# Designing a minibinder for ribosome-binding factor A

A tyrosine sits near the end of a helix in ribosome-binding factor A from Thermodesulfobium, offering an aromatic ring to lean on and polar groups for hydrogen bonds. This protein is our target, and we approach it with a helical minibinder of 77 residues.

The target sequence: MSVKAERLKETIRKELAVLLYELKDVRIKSMVSIMELDMSSDHKNIKVWVSIYGDEKSKEETMKGLVSASRFLRGELARRIGLKYAPQILFAIDNSLERGDKIFEILKKIEH

The starting binder: PPESRRERIRRISRKLRRKHPHEYEDLKLQLKKHVGIPRDEPIDPEKIEQKIAAMPETAPNIRRKKELRRILALLSQ

Predicted structure:
Amino acid sequence: MSVKAERLKETIRKELAVLLYELKDVRIKSMVSIMELDMSSDHKNIKVWVSIYGDEKSKEETMKGLVSASRFLRGELARRIGLKYAPQILFAIDNSLERGDKIFEILKKIEH
Amino acid sequence: PPESRRERIRRISRKLRRKHPHEYEDLKLQLKKHVGIPRDEPIDPEKIEQKIAAMPETAPNIRRKKELRRILALLSQ
Repeated sequence: MSVKAERLKETIRKELAVLLYELKDVRIKSMVSIMELDMSSDHKNIKVWVSIYGDEKSKEETMKGLVSASRFLRGELARRIGLKYAPQILFAIDNSLERGDKIFEILKKIEH
Repeated sequence: PPESRRERIRRISRKLRRKHPHEYEDLKLQLKKHVGIPRDEPIDPEKIEQKIAAMPETAPNIRRKKELRRILALLSQ
């Protein structure tokens, strides 16, 4: 991956985190952290791996809100960064420990 | 002696800041979002605790308040 592609990915991550703060969909009831971005080689598709803190019901509702917001986020992201055209955004829950320590799974260890 | 809860929180906070700085910043934004303070306002533990305490004591909010307080403790290290 080129230096230019890595810089773009970092910029997208930062702006996406701000946009997630701004979302007002009431279904987004849980805290969301961006764990990783997978950007396609043509930069037209971004898979956003998220970690969501909460029980299964609140995670499901939060994902519904994120999916519903994807088209809005796509447009806002492109506008704020000045992209020629907006990449498609796909959210996925990072349930795997193979991706390293998960912020919210680590927080559950504080309970006892 | 076994690690205390406070020591565990401090260790996790340091690990998160060192190894996962983006996720640490995400956590700050998310805490602010869910307690309703501006993005640019610094985290003030007393103010945020007051906002958490003001949330209704419904069954879903009891768990949510506990989760928010854990996050606040992490970020206040």

Nothing here is measured: the structures are models, and every gain or loss in binding is a computed judgment of the modelled interface.

A letter with a number, like our tyrosine Y21, always means a target residue, while binder residues go by position. Each candidate adds a pair of mutations to the incumbent, the best design so far, so we can seldom assign the outcome to just one.

## Around Y21 and Y53

We begin with R to K at position 39 and E to I at position 67. The arginine, in a loop, lies against V18 and Y21, and its backbone hydrogen-bonds to Y21. The glutamate, in helix 4, rests on Y53. This candidate is predicted to bind far worse. It finds no reliable placement on the target, so we have no new contacts to interpret.

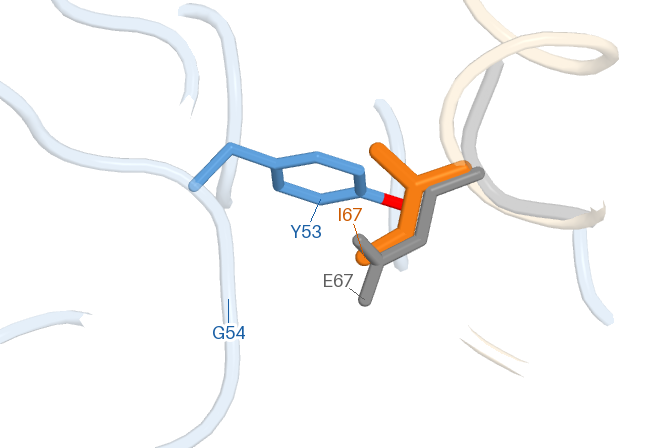
E to I at position 67 near Y53 and G54, overlaid on the earlier pose, with the old side chain gray, the new one orange and target residues blue. Here and below, any dashes link polar atoms that lie close in one sampled model; the text counts only contacts that most of the models share.

Now take K to R at position 32, which only grazes Y21 from helix 2, with E to L at position 67, beside Y53. Computed binding goes down. The arginine remains peripheral, and the leucine touches M31 as well as Y53. Elsewhere, position 26 loses S33 and position 27 loses F104, so a local gain may come at the cost of the fit along helix 2.

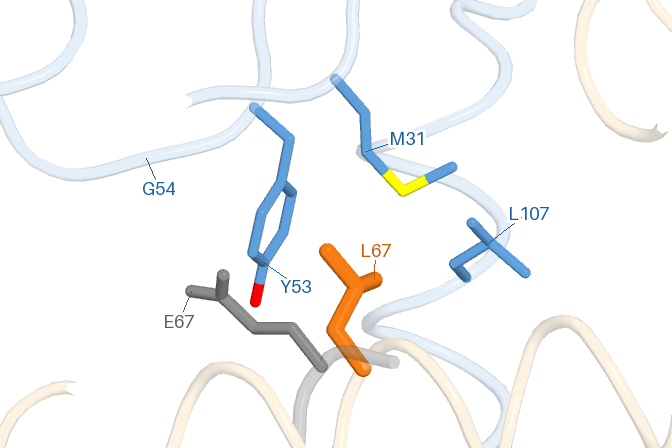
E to L at position 67, with M31, Y53, G54 and L107.

Still from the starting design, we change L to E at position 16 and R to L at position 39. The old leucine meets I103 from helix 1, and the arginine covers V18 and Y21. The result is a much poorer predicted binder, with no dependable pose. A carboxylate would be a poor partner for I103, and replacing the arginine may also cost something.

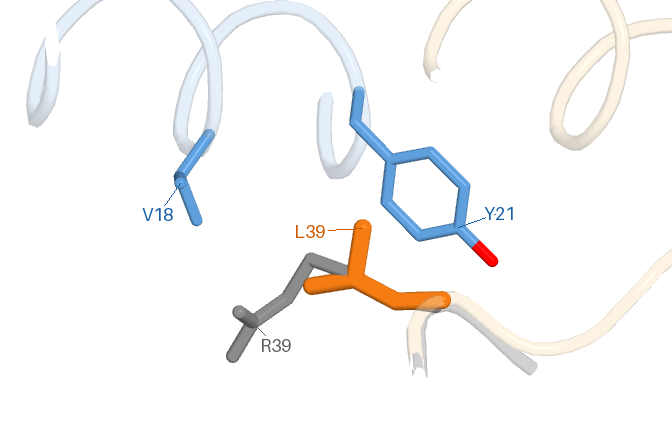
R to L at position 39, with V18 and Y21.

## The C-terminal helix, the strand and nearby loops

Consider I to L at position 12 and E to Q at position 23. The isoleucine contacts I106 and I110 in the target's C-terminal helix, while the glutamate lies against M35 and I103. This pair scores above the start and becomes the incumbent. The leucine touches I106 and K109. The glutamine keeps the old neighbours and adds a hydrogen bond to the backbone of I34. A neutral amide plausibly suits these greasy surroundings better than a charge does.

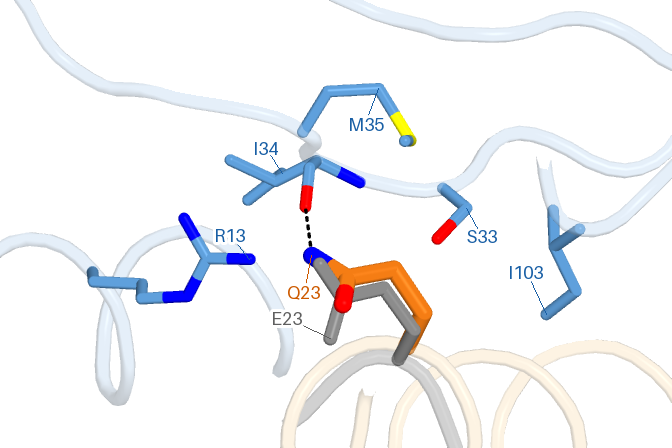
E to Q at position 23, with R13, S33, I34, M35 and I103.

Next come K to R at position 33 and P to T at position 38. The lysine leans on Y21 and hydrogen-bonds to the backbones of Y21 and L23, whereas the proline just brushes Y21. The candidate is predicted to bind worse. Yet arginine keeps those bonds and also reaches I28, and threonine stays marginal. The contacts don't explain this one.

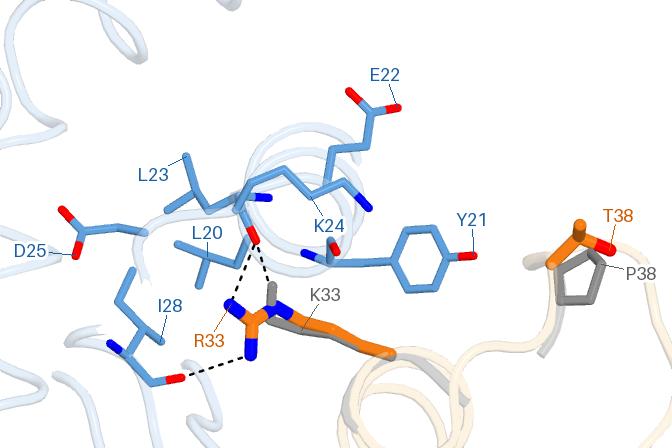
K to R at position 33 and P to T at position 38, beside the target stretch from L20 to D25 and I28.

What about K to E at position 15, with P to E at position 60? In the incumbent, that lysine sits near the like charge of K109, and the proline in helix 4 has no lasting target contact. Computed binding goes up, and we carry both forward. Position 15 has no steady partner in this model, but position 60 forms a salt bridge with K29. Removing a repulsion and adding an attraction could each help.

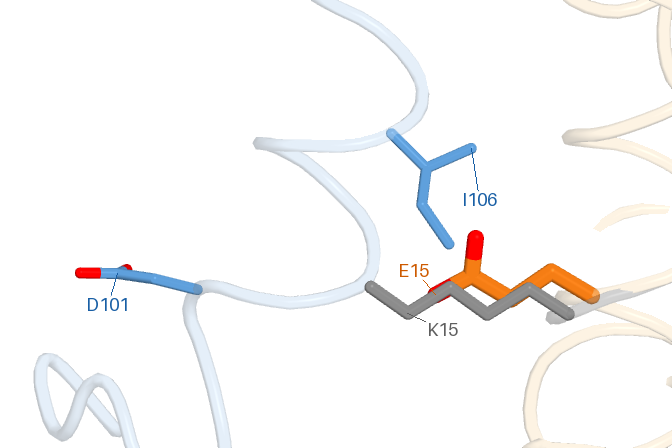
K to E at position 15, with D101 and I106.

We turn to L to I at position 16, against I103, and Q to Y at position 30. The glutamine lies along M31 and V32 and hydrogen-bonds to the V32 backbone. This candidate scores far below the incumbent and has no trustworthy pose. A rigid ring may be unable to reproduce the amide's fit at the strand, though the altered branching at position 16 could also matter.

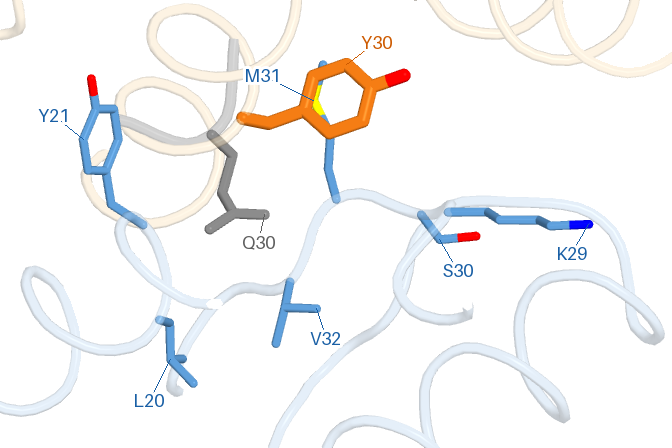
Q to Y at position 30, overlaid on the earlier pose, with L20, Y21 and K29 to V32.

Then we try L to V at position 27 and K to H at position 32. Both old residues make only glancing contact, the leucine with M31 and I103, the lysine with Y21. Computed binding falls sharply. The valine actually sits more firmly against M31 and I103, and the histidine still skims Y21. But positions 23 and 26 lose their hydrogen bonds to I34 and S33, which may reflect a shift of helix 2.

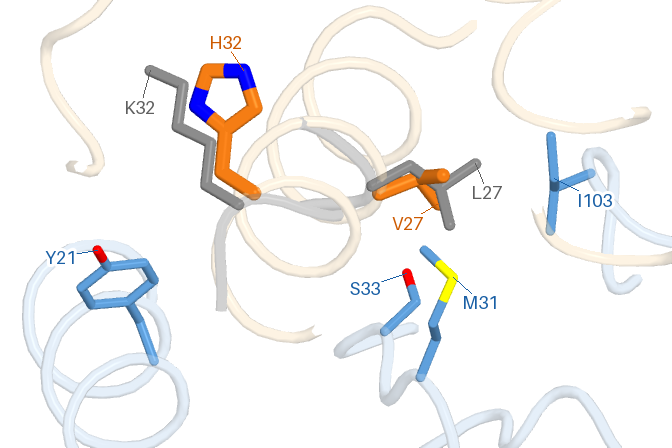
L to V at position 27 and K to H at position 32, with Y21, M31, S33 and I103.

## The faces of binder helices 4, 2 and 1

In helix 4, we make E to I at position 67 and R to Q at position 70. The glutamate rests on Y53, while the arginine hydrogen-bonds to Y53 and touches I110 and E111. This is a better predicted binder, and it takes over as incumbent. The isoleucine covers Y53 and G54, the glutamine settles against L107 and I110, and position 68 regains contact with M31. Uncharged side chains may suit this largely nonpolar patch. Since this same isoleucine appeared in the first candidate, suspicion there shifts toward position 39, although the backgrounds differ.

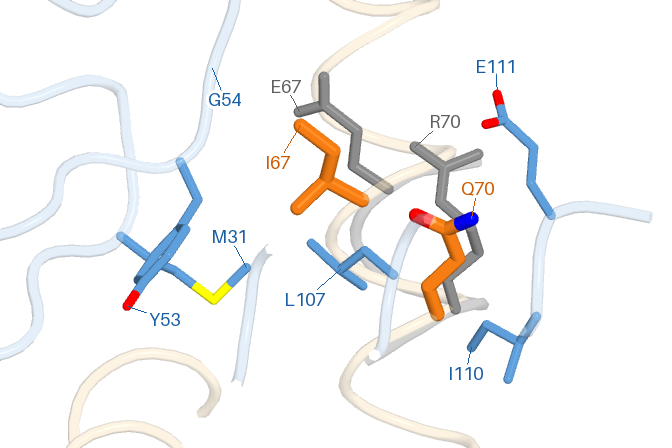
R to Q at position 70 and E to I at position 67, with M31, Y53, G54, L107, I110 and E111.

In helix 2, take Q to W at position 30 and H to A at position 34. The glutamine contacts M31 and V32, bonding to the latter's backbone. The histidine spans the loop from I28 to M31 and bonds to the S30 backbone. The candidate is predicted to bind much worse. Tryptophan touches S30 and M31 without the V32 bond, and alanine makes no sustained contact. Losing these backbone anchors is a likely cause.

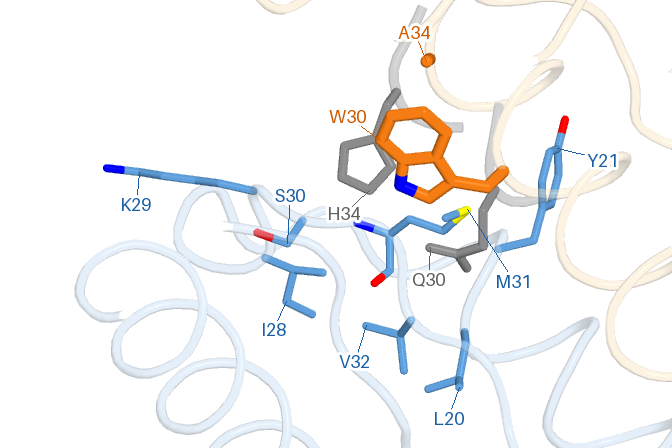
Q to W at position 30 and H to A at position 34, with L20, Y21 and I28 to V32.

Now we pair L to F at position 12, which meets I106 and K109, with Q to E at position 23, which meets M35 and I103. The pair scores below the incumbent. Phenylalanine extends its reach to I110, and glutamate keeps the same neighbours. The return of charge beside nonpolar residues may be the cost, consistent with the earlier gain with glutamine, but position 12 changes in both comparisons.

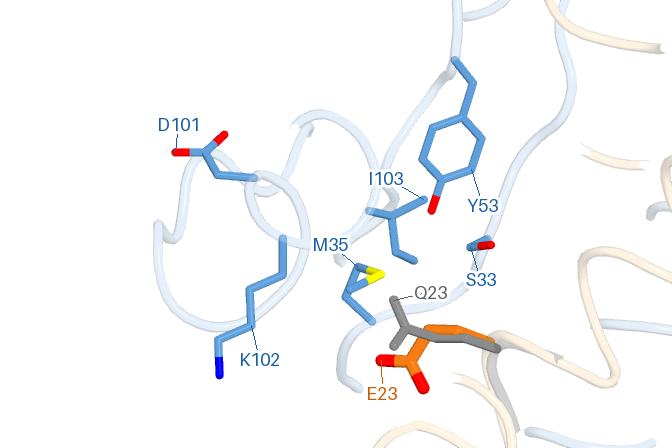
Q to E at position 23, with S33, M35, Y53 and D101 to I103.

Another candidate has L to M at position 12 and L to I at position 29. The first leucine touches I106 and K109, and the second A17 and Y21. Computed binding drops a long way. Methionine retains both partners, but isoleucine keeps Y21 and loses A17. Branching close to the backbone may leave it short of that small residue, and it also favors a helix less than leucine does.

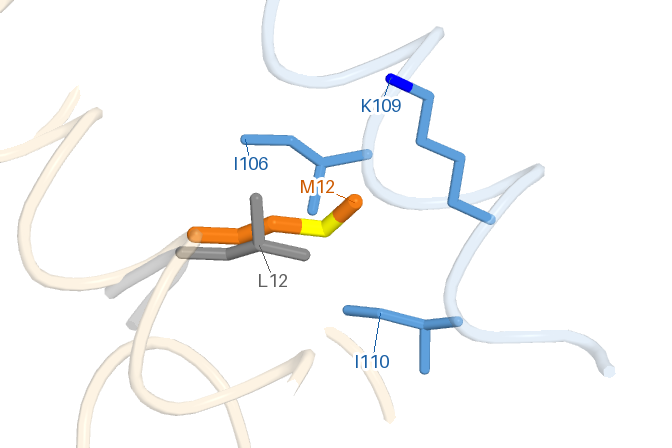
L to M at position 12, with I106, K109 and I110.

## The rim of the interface

Where helix 1 turns into helix 2, we change H to F at position 20 and H to K at position 22. These histidines touch K102 and R13, respectively. The candidate is predicted to bind better, and both mutations stay. Phenylalanine reaches M35 and I103 as well as K102, while lysine remains against R13. The added hydrophobic cover is the more apparent explanation, though it is not tested alone.

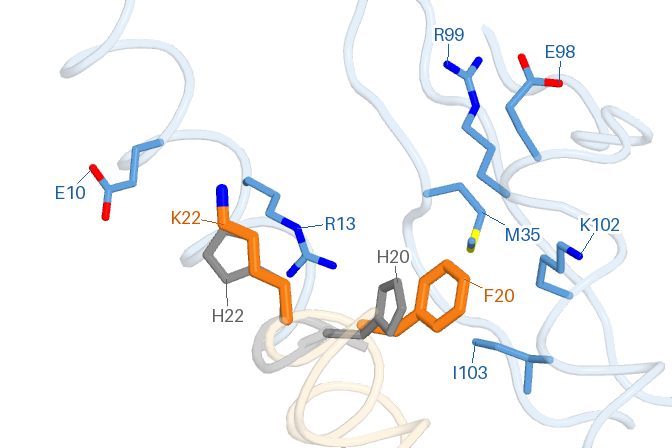
H to F at position 20 and H to K at position 22, with E10, R13, M35, E98, R99, K102 and I103.

Across the site, we try E to S at position 60 and I to F at position 67. The glutamate pairs with K29, and the isoleucine covers Y53 and G54. This is a poorer predicted binder. Serine has no stable contact, and phenylalanine meets M31, Y53 and L107 but leaves G54. Position 64 also loses its bond to the K29 backbone, so a loosened hold on that loop may outweigh the ring's new contacts.

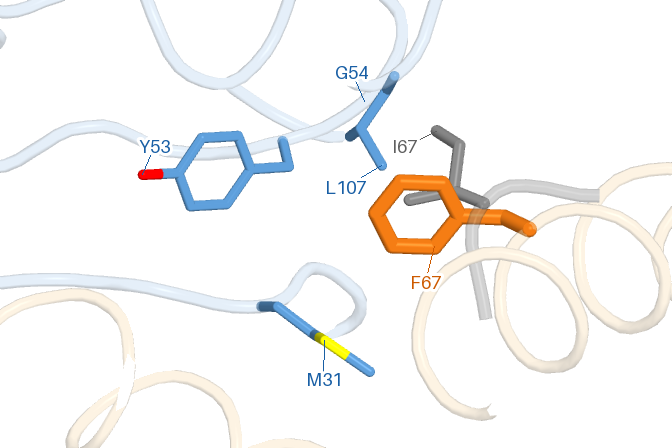
I to F at position 67, with M31, Y53, G54 and L107.

Take P to I at position 38, which lightly touches Y21, and L to Q at position 74, which lies on I106 and I110. The candidate scores far below the incumbent, and its position on the target is unresolved. Glutamine may be too polar for those isoleucines, or the loop may need proline's rigidity.

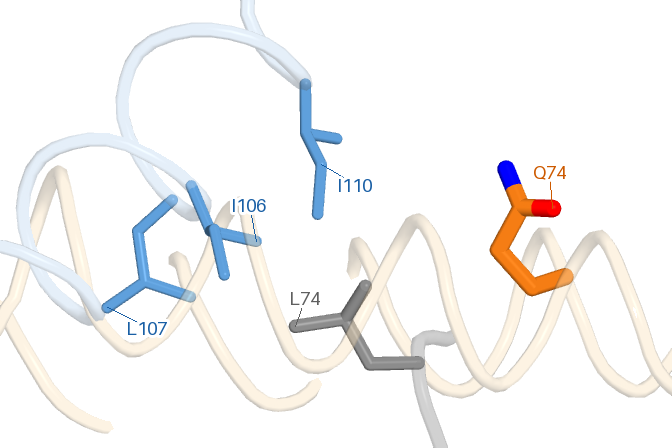
L to Q at position 74, overlaid on the earlier pose, with I106, L107 and I110.

Consider D to N at position 26 and R to Q at position 63. The aspartate forms a salt bridge with R13, touches S33 and bonds to the I34 backbone. The arginine forms a salt bridge with D55. Computed binding goes down. Asparagine bonds to the V32 backbone instead, and glutamine hardly reaches D55. The lost charge pairs probably account for the decline.

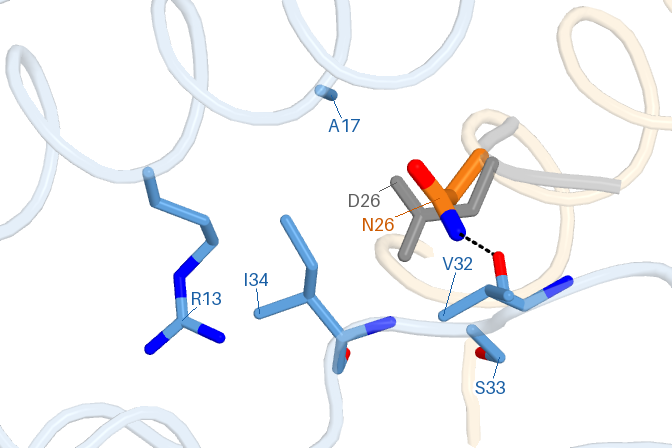
D to N at position 26, with R13, A17, V32, S33 and I34.

## The whole interface

The best design overall is the candidate that introduces phenylalanine at position 20 and lysine at 22. It also carries leucine at 12, glutamate at 15 and 60, glutamine at 23 and 70, and isoleucine at 67. It is predicted to bind far better than the start, with a confidently modelled interface.

Its sequence: PPESRRERIRRLSRELRRKFPKQYEDLKLQLKKHVGIPRDEPIDPEKIEQKIAAMPETAENIRRKKILRQILALLSQ

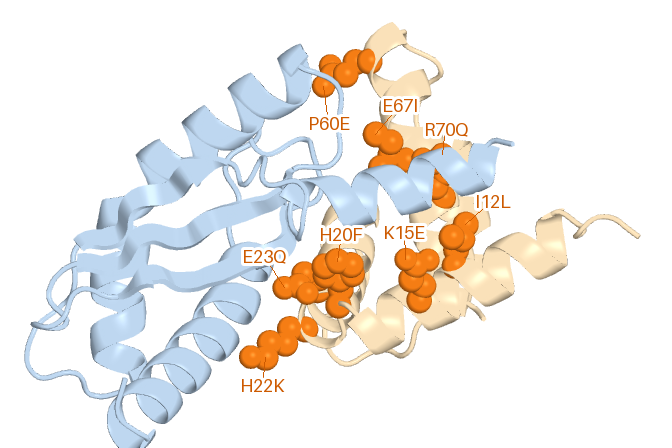
The final complex, with the target pale blue, the binder pale orange and side chains that differ from the start as orange spheres.

So what does this target want? Allowing for the pairing of mutations, the predictions favor hydrophobic cover along its C-terminal helix, from leucines at positions 12, 16 and 74 and phenylalanine at 20. They favor neutral glutamines at 23 and 70, and isoleucine at 67 against Y53 and G54. Around Y21, they favor keeping leucine at 29, lysine at 33 and arginine at 39.

Polar side chains do best in these models where they have a specific partner. Glutamine at 30 and histidine at 34 bond to the target's backbone, while aspartate at 26, glutamate at 60 and arginine at 63 complement R13, K29 and D55.

The predictions argue against large rings at position 30, charges against the nonpolar patch, a positive charge beside K109, and giving up the salt bridges. Even mild swaps call for care, since candidates that replace leucine at 27 or 29 with a close relative are far poorer predicted binders.